The target is a hydrolase with this sequence: MPSIEFDGDRIDYTVHGDGGSSSCVILLAGFTAPATSWRYQIPSLIQAGHCVIAVDLPGHGTAPAMPHGTTMQTRAELVHVLIEKLDLQGAAIIGGSMGGNTIWSYIDTYGTVRLRAAVVVDQTPRMLNAPEWAYGFYGYDQDAVDTFFADGIPSTGHGTPIWKRGMRLVRLLTAMGRVDRELSSPELALLNDHAKCDWRSTIRSCDLPVLFVAGSDSEFWPSAHAAAAAALAPNGASIVVPRAGHATNMERPHSVNKAVAGFLDSAS

The starting nanobody, numbered sequentially along its chain, was: QLQLVESGGGLVQAGGSLRLSCTASGSDLDMGWFRQGPGKEREFVAVILDNGSSSYYVDSVKGRFTISRDNAKNTLYLQMNSLKSEDTAVYYCAAFHSDSIFYMYWGKGTRVTVSS

Predicted complex (target, then binder):
């Protein structure tokens, strides 16, 4: 298992395919999800000729437990270390859920010089709802900012009931592996840090092509979040994947794979 | 506070059978079984949904394992037949809210060892 050590932290990653450095794709999984949550994307990306780098940051997959004090900025720094140590140039970066907002945290600090394109899978850039922003996490507003995520991610009452998902549920359960109800103290702190962030100004100034993907039936936010985010970006596009929840790439892999492949081809 | 308590694990010869049980202290959750073999990631085994009317299995256990549920006792079962050495694992009961797959409740697990 390849790894990178940095300041007492360890990043684990896997490399798939043997494409050139300009064809590399970095995959960032969602909060606490393993890099293997991309299992339905990796073969498609390899077939398209990409080198794929699937990443386990601390608290994910095979990497060590999340250290105390981890923030969205901490995750961005570790992504930067990965890119520098592997000498990646012109990489595409794909982030699911919190991994999507990790892309914005990275770009905010380190710019876009190492990147050629970005894809965000079902993650609003601002979880906090406001009168001018109705695309946040269902029910989360200013009055609740300090308490809403105090005990983890609450149920929203949105999304397709589990018993109605059919075979996409099997795909989801196969790809997610272990997702624990109880979060460690540093995991809760990161969740609350993420929940207070607003990446809209970073998106407005991002010169990369960006694809925003939403599941139509996301448990967490209206699918219109993807079009709203894309409208902020100078070179943004969006797609809504029908009959897919928050784990959009796991529930409807064919649709996501097709959209991502087409987007990466046009961005090259 | 939801509690999930597994039982029924043990040592069995290849070709044998075991029945696992999981008693839940809560209600109105869908339930399933996962397992973690030596040196492996935790993997999906079976899920039973819709108050027992629908079930799904990982391919490697299809036809050998049967998931079932007694709603009156709030108990989940896994009947494991034709056991193989590769079925050796810690088996975990899991429970799910119907409106979110991202919140799984887990038991502490019960060990199954299949000897050749």
């Amino acid at each position: 298992m390849p790894s990178i050590e940095f300041d007492g932290d360890r990043i684990d990653y896997t490399v798939h395919g043997d494409g050139g450095s300009s064809s590399c794709v970095i995959l960032l999984a969602g909060f606490t999800a393993p890099a293997t949550s991309w299992r339905y994307q990796i073969p498609s990306l390899i077939q398209a000729g990409h080198c794929v780098i699937a990443v386990d940051l601390p608290g994910h997959g095979t990497a060590p437990a999340m250290p105390h004090g981890t923030t969205m900025q901490t995750r961005a720094e570790l992504v930067h270390v990965l890119i520098e140590k592997l000498d990646l140039q012109g990489a595409a970066i794909i982030g699911g859920s919190m991994g999507g907002n990790t892309i914005w945290s990275y770009i905010d600090t380190y710019g876009t010089v190492r990147l050629r394109a970005a894809v965000v899978v079902d993650q609003t850039p601002r979880m906090l709802n406001a009168p001018e922003w109705a695309y946040g996490f269902y029910g989360y507003d200013q009055d609740a900012v300090d308490t809403f995520f105090a005990d983890g991610i609450p149920s929203t009452g949105h999304g397709t009931p589990i018993w109605k998902r059919g075979m996409r549920l099997v795909r989801l359960l196969t790809a997610m592996g272990r997702v624990d109800r109880e979060l460690s103290s540093p995991e809760l702190a990161l969740l609350n840090d993420h929940a207070k962030c607003d990446w809209r100004s970073t998106i407005r100034s991002c010169d990369l092509p960006v694809l925003f993907v939403a599941g139509s039936d996301s448990e967490f936010w209206p699918s219109a979040h993807a079009a709203a985010a894309a409208a902020l970006a100078p070179n943004g596009a969006s797609i809504v994947v029908p009959r897919a929840g928050h784990a959009t790439n796991m529930e409807r892999p064919h649709s996501v794979n097709k959209a991502v492949a087409g987007f990466l081809d046009s961005a090259s | 506070q939801l509690q999930l308590v597994e039982s029924g694990g043990g040592l069995v010869q290849a070709g044998g059978s075991l029945r696992l049980s999981c008693t839940a202290s809560g209600s109105d959750l869908d339930m399933g079984w996962f397992r973690q073999g030596p040196g492996k990631e935790r993997e999906f085994v079976a899920v039973i949904l819709d108050n027992g009317s629908s079930s799904y299995y990982v391919d490697s256990v299809k036809g050998r394992f049967t998931i079932s549920r007694d709603n009156a006792k709030n108990t989940l079962y896994l009947q494991m037949n034709s056991l193989k050495s590769e079925d050796t694992a810690v088996y975990y009961c899991a429970a799910f809210h119907s409106d979110s797959i991202f919140y799984m409740y887990w038991g502490k697990g019960t060990r199954v060892t299949v000897s050749s």

All structures and binding outcomes described here were computed by a predictive model, and none was measured.

## Step 1: positions 98, 102 and 104

Aspartate in place of the nanobody's Ser98, tyrosine in place of Phe102 and glutamine in place of Met104 made predicted binding much weaker. Ser98 and Met104 had made backbone hydrogen bonds to target Ile162 and Arg181, respectively, while Phe102 lay against target Met176, Phe220, His246 and Ala247. The variant could not be placed reliably, leaving the cause unclear, and the start remained the working design.

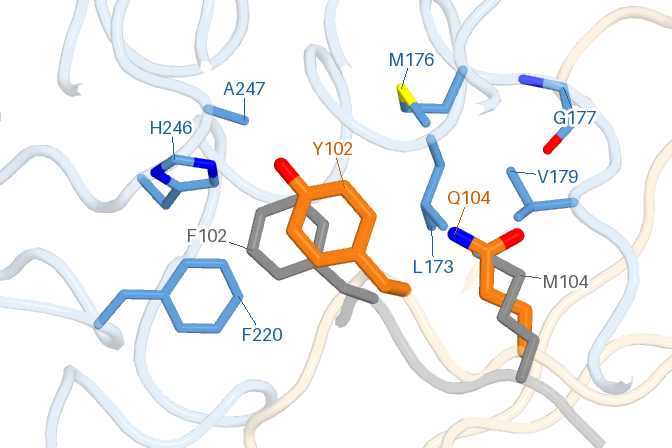
Tyrosine replacing Phe102 and glutamine replacing Met104 near target Met176, Val179 and Phe220, with old side chains gray, new ones orange and target residues blue. The close-ups each come from a single predicted structure, whose polar contacts are dashed; the text follows the consensus of the predictions, so the two can differ.

## Step 2: positions 30, 96 and 101

With isoleucine in place of Asp30, threonine in place of Phe96 and phenylalanine in place of Ile101, the nanobody was far less likely to bind, by the model. Phe96 and Ile101 had shared a hydrophobic patch around target Ile162 and Leu173, which Asp30 only grazed. Shrinking one side chain and enlarging the other may have spoiled the fit, but no dependable complex emerged.

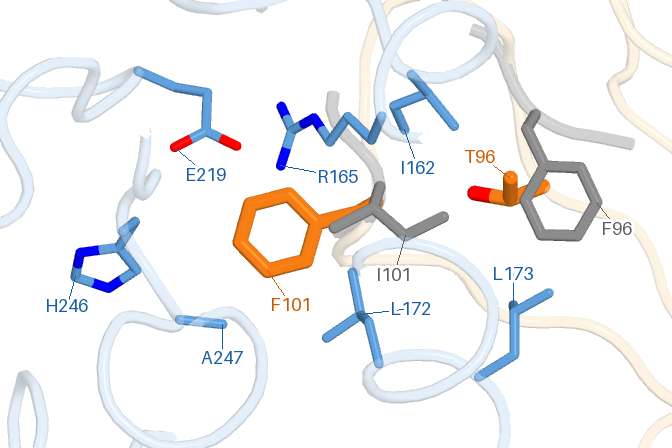
Phenylalanine replacing Ile101 and threonine replacing Phe96, near target Ile162, Leu172 and Leu173.

## Step 3: positions 51 and 101

Arginine in place of Asn51 and valine in place of Ile101 greatly strengthened the modelled interaction, and both entered the working design. Valine, shorter by one carbon, kept contact with target Ile162 and Leu172 but gave up Leu173 and Met176. Nanobody Tyr103 also left target Arg181, and neither residue at 51 had a consistent partner. These contacts did not explain the gain.

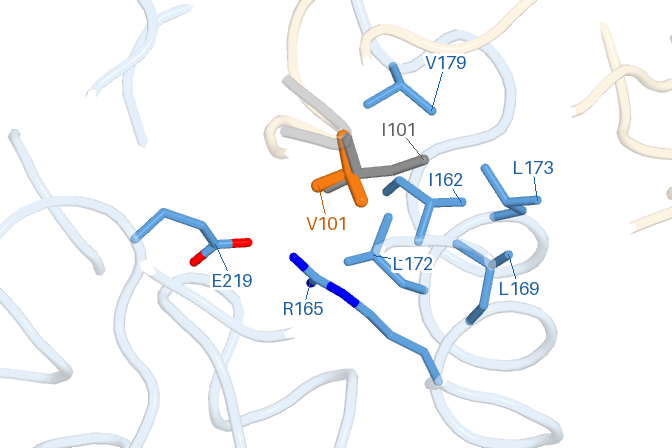
Valine replacing Ile101, near target Ile162, Leu172 and Leu173.

## Step 4: positions 96 and 104

Valine in place of Phe96, with histidine in place of Met104, was expected to reduce affinity sharply. Phe96 had covered target Ile162 and Leu173, whereas Met104 by now only brushed target Asp180. Losing the ring's nonpolar surface was a plausible cause, though the variant's position was too uncertain to tell.

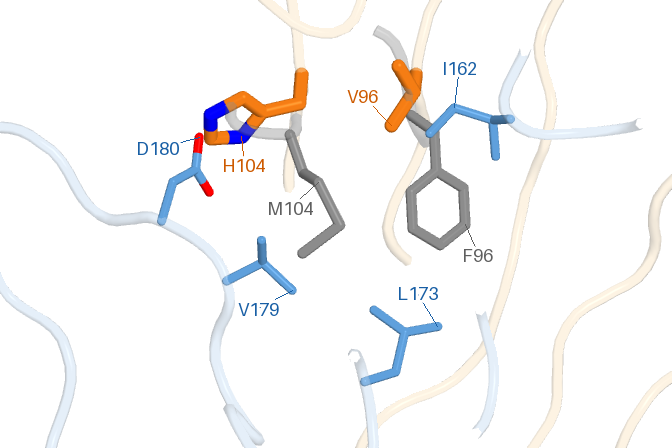
Histidine replacing Met104 and valine replacing Phe96, overlaid on the earlier pose near target Ile162, Leu173 and Asp180.

## Step 5: positions 50, 99 and 101

Lysine in place of Asp50, tyrosine in place of Asp99 and leucine in place of Val101 weakened predicted binding. Position 50 lost target Trp163, although Tyr99 spread along the target loop from Gly157 to Pro161 and Leu101 reached target Arg165. The nanobody shifted, gaining contacts through Glu41 while Phe44, Leu49 and Tyr56 lost target Leu173, Leu169 and Gly166, respectively. The additions apparently did not repay the losses.

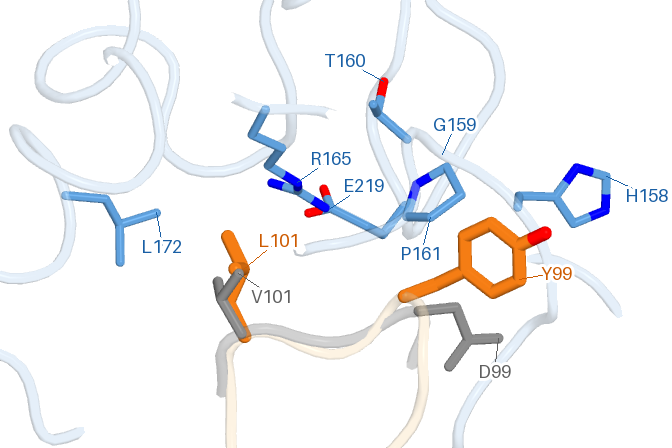
Tyrosine replacing Asp99 and leucine replacing Val101, near target His158, Pro161 and Arg165.

## Step 6: positions 47 and 56

With aspartate in place of Val47 and phenylalanine in place of Tyr56, the modelled interaction got much weaker, and no trustworthy arrangement was found. Val47 had lightly touched target Leu169, and Tyr56 had rested on target Gly166, Met167 and Val170. A carboxylate is costly to strip of water beside such nonpolar residues, making aspartate the likelier culprit.

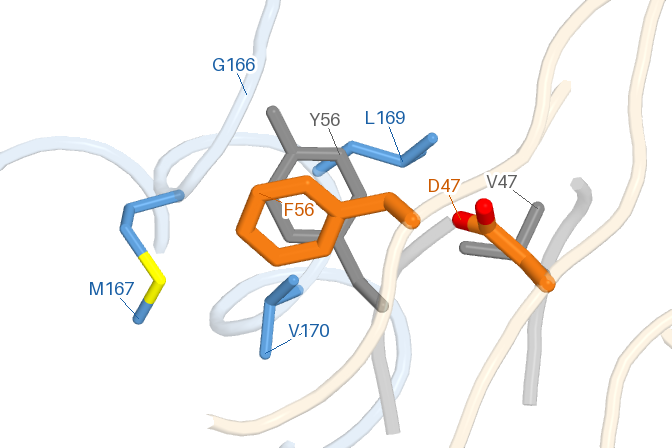
Phenylalanine replacing Tyr56 and aspartate replacing Val47, near target Gly166, Leu169 and Val170.

## Step 7: positions 49 and 103

Phenylalanine in place of both Leu49 and Tyr103 was expected to reduce affinity. Phe49 kept target Trp163 and Leu169 and added Ile162. Phe103 stayed against target Ile153 and reached Arg181 but, lacking a hydroxyl, lost the hydrogen bond to the Ile153 backbone. That loss or the extra bulk at 49 could have been responsible.

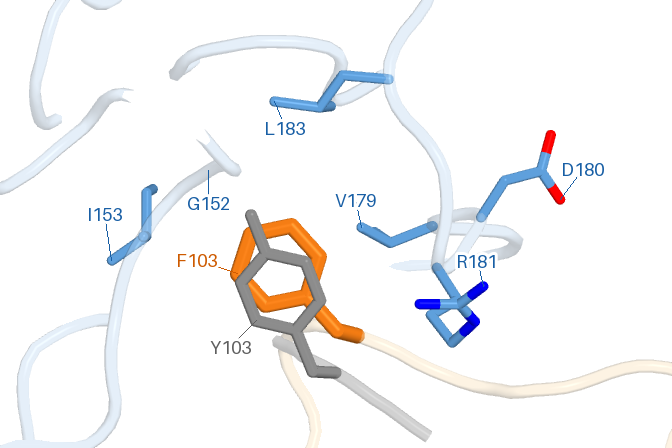
Phenylalanine replacing Tyr103, near target Ile153 and Arg181.

## Step 8: positions 101 and 102

Phenylalanine in place of Val101 and threonine in place of Phe102 left predicted binding far weaker. Val101 had met target Ile162 and Leu172, and Phe102 had met target Phe220, His246 and Ala247. The mutations may have crowded the first site and underfilled the second, though the model settled on no clear geometry.

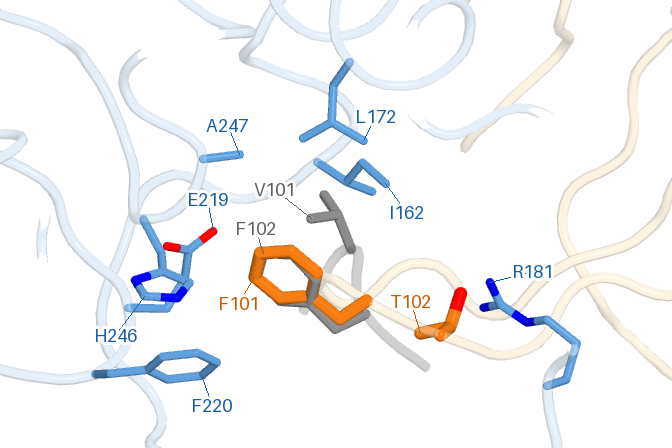
Phenylalanine replacing Val101 and threonine replacing Phe102, near target Leu172, Phe220 and His246.

## Step 9: positions 102, 103 and 104

Tyrosine in place of Phe102, histidine in place of Tyr103 and lysine in place of Met104 made binding more likely, by the model. Tyr102 lay against target Glu219 and Phe220, and His103 preserved the hydrogen bond to the backbone of target Ile153. Where methionine had only skimmed target Asp180, Lys104 formed a salt bridge and a backbone hydrogen bond. That charge pairing plausibly helped, though its effect was not isolated. All three mutations were carried forward.

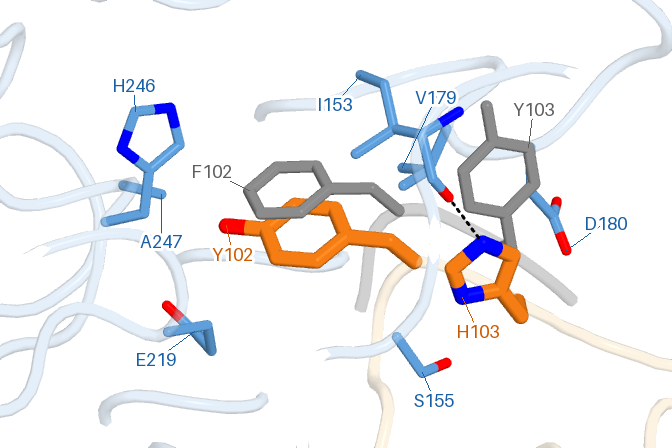
Tyrosine replacing Phe102 and histidine replacing Tyr103, near target Ile153, Glu219 and His246.

## Step 10: positions 96 and 100

Methionine in place of Phe96 and valine in place of Ser100 severely weakened the modelled interaction. Phe96 had still covered target Ile162 and Leu173, while Ser100 made glancing contact with target Ser155 and Ile162. A flexible chain may substitute poorly for a flat ring, but there was no reliable structure to examine, and valine could have shared the blame.

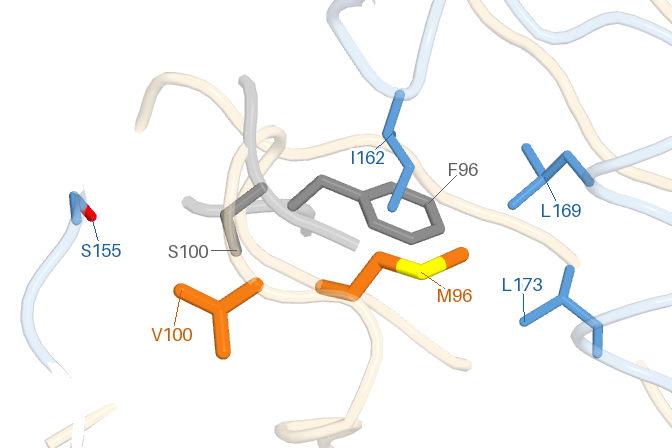
Methionine replacing Phe96 and valine replacing Ser100, near target Ser155, Ile162 and Leu173.

## Step 11: positions 30 and 52

Asparagine in place of both Asp30 and Gly52 was expected to enhance affinity, and the pair joined the working design. Asn30 settled against target Ile162, perhaps more easily without a charge, while Asn52 just reached target Trp163. The nanobody shifted, bringing Phe34 and Val47 onto target Leu173 and Arg51 onto Trp163. Among the losses was the hydrogen bond from His103 to target Ile153, which was apparently dispensable in this pose.

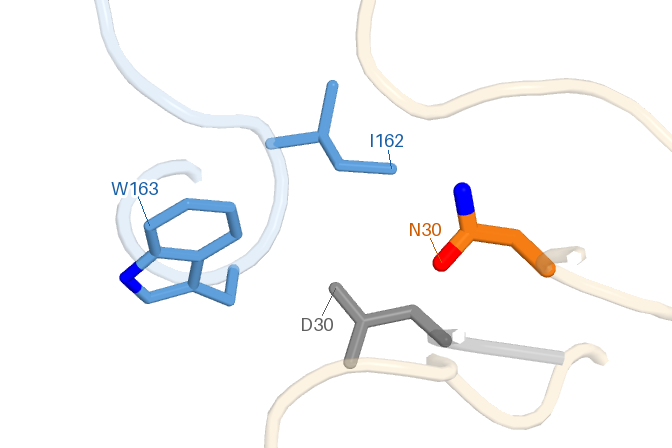
Asparagine replacing Asp30, near target Ile162 and Trp163.

## Step 12: positions 103 and 105

Glutamate in place of His103 and serine in place of Tyr105 left predicted binding about the same, and neither was kept. Glu103 retained target Arg181 but lost Val179 and Asp180, and Ser105 gave up tyrosine's hydrogen bond to Arg181. A negative charge near that arginine may have offset the losses, although no salt bridge appeared.

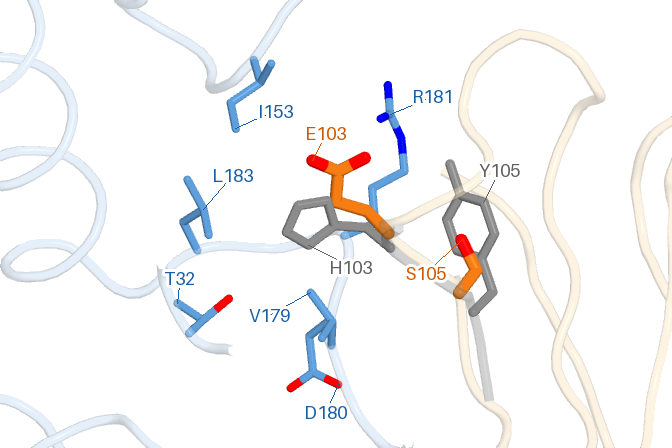
Glutamate replacing His103 and serine replacing Tyr105, near target Val179, Asp180 and Arg181.

## Step 13: positions 52 and 56

With aspartate in place of Asn52 and phenylalanine in place of Tyr56, the modelled interaction hardly changed, so the working design stood. Position 52 stayed at the fringe of target Trp163, and Phe56 held target Val170 while losing Gly166. The hydroxyl at 56 seemed to matter little, which added to the suspicion of Asp47 in step 6.

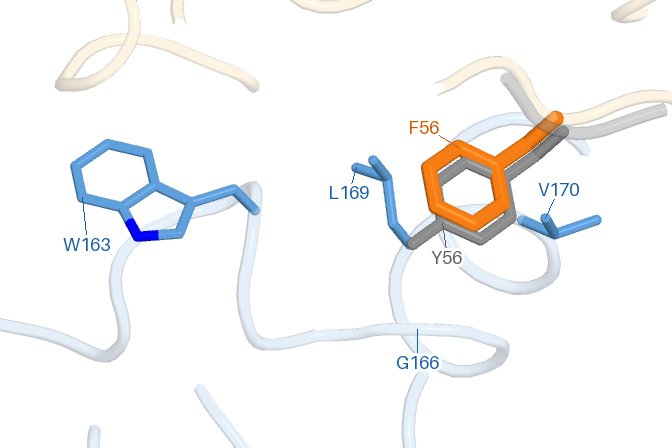
Phenylalanine replacing Tyr56, near target Gly166 and Val170.

## Step 14: positions 98 and 99

Isoleucine in place of Ser98 and glutamine in place of Asp99 made the nanobody much less likely to bind, by the model. Position 98 traded target Ile162 for Trp163, Gln99 lost aspartate's hydrogen bond to target Ser155, and His103 came away from target Arg181. This stretch of the nanobody loop may need short, polar side chains.

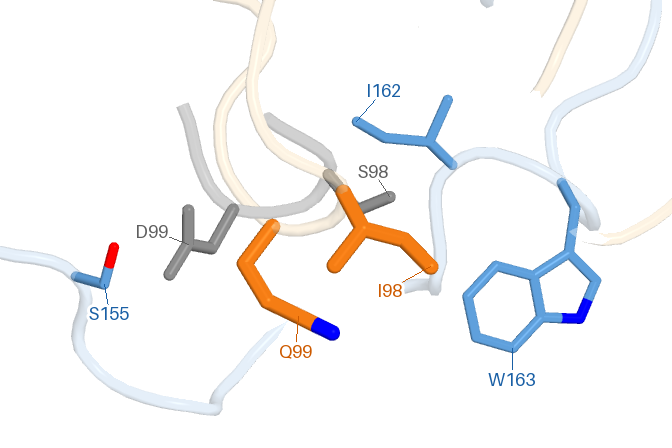
Glutamine replacing Asp99 and isoleucine replacing Ser98, near target Ser155, Ile162 and Trp163.

## Step 15: positions 47, 49 and 56

Threonine in place of Val47, aspartate in place of Leu49 and asparagine in place of Tyr56 were expected to reduce affinity greatly. The original residues had covered the target's helical face, including Ile162, Trp163, Leu169, Val170 and Leu173. Polar replacements probably suited that greasy surface poorly, and the model found no convincing way to dock the variant.

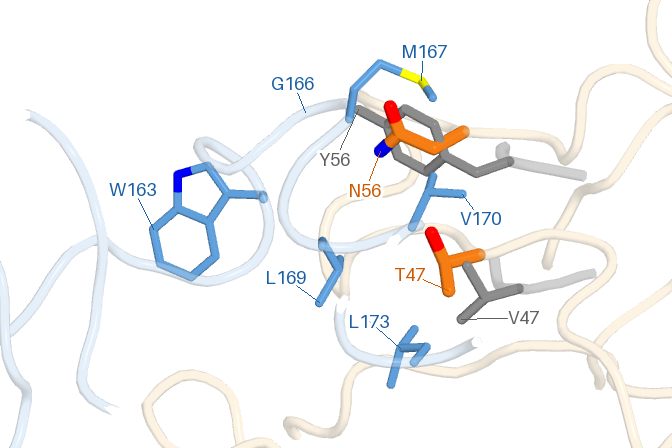
Asparagine replacing Tyr56 and threonine replacing Val47, near target Gly166, Val170 and Leu173.

## Step 16: positions 97 and 98

Glutamate in place of His97 and aspartate in place of Ser98 made predicted binding stronger, and both were kept. His97 had lacked a steady partner, whereas Glu97 formed a salt bridge with target Arg181, a plausible source of the gain. Asp98 exchanged target Ile162 for Trp163, and His103 gained a hydrogen bond to target Thr32. Since Asp98 and Tyr102 had now both appeared in improved designs, step 1 probably reflected Gln104 or the different surrounding sequence.

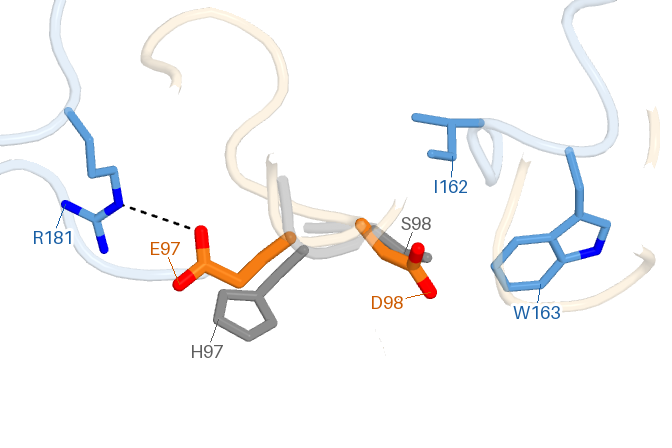
Aspartate replacing Ser98 and glutamate replacing His97, near target Ile162, Trp163 and Arg181.

## The resulting design

Step 16 gave the best design overall, with a confidently modelled interface and much stronger predicted binding than the start. It carried Asn30, Arg51, Asn52, Glu97, Asp98, Val101, Tyr102, His103 and Lys104.

Its sequence was: QLQLVESGGGLVQAGGSLRLSCTASGSDLNMGWFRQGPGKEREFVAVILDRNSSSYYVDSVKGRFTISRDNAKNTLYLQMNSLKSEDTAVYYCAAFEDDSVYHKYWGKGTRVTVSS

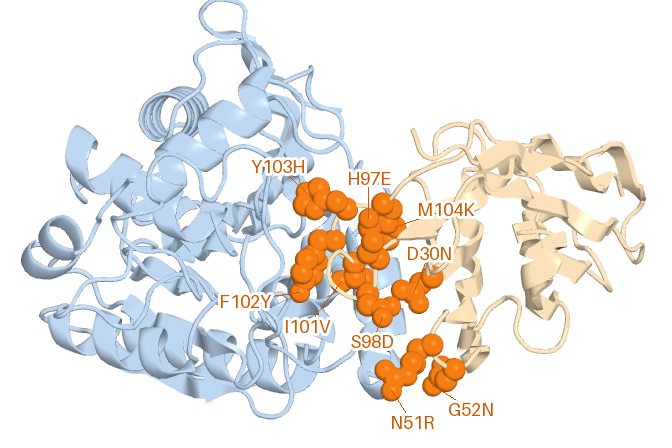
The whole final complex, with the target pale blue, the nanobody pale orange and side chains that differ from the start as orange spheres.

## What this target wants from a binder

The predictions favored hydrophobic cover for the target's helical face from Ile162 to Leu173, supplied by nanobody Phe44, Val47, Leu49, Phe96, a compact Val101 and an aromatic ring at 56. They also favored a ring at 102, where tyrosine finally lay against target Phe220 and His246 and hydrogen bonded to Glu219 and the Ala247 backbone.

Along the target's loops, the preference was for polar partners: Asp99 for target Ser155, His103 for target Thr32 and an acidic Glu97 for target Arg181. Nanobody Lys104 and Trp106 held the target segment from Val179 to Arg181, with the lysine ultimately using backbone hydrogen bonds rather than its earlier salt bridge.

The model disfavored designs that replaced Phe96, put aspartate at 47 or 49, enlarged Val101, removed the ring at 102 or placed bulkier residues at 98 and 99. Every step combined mutations, so each of these preferences remains an inference.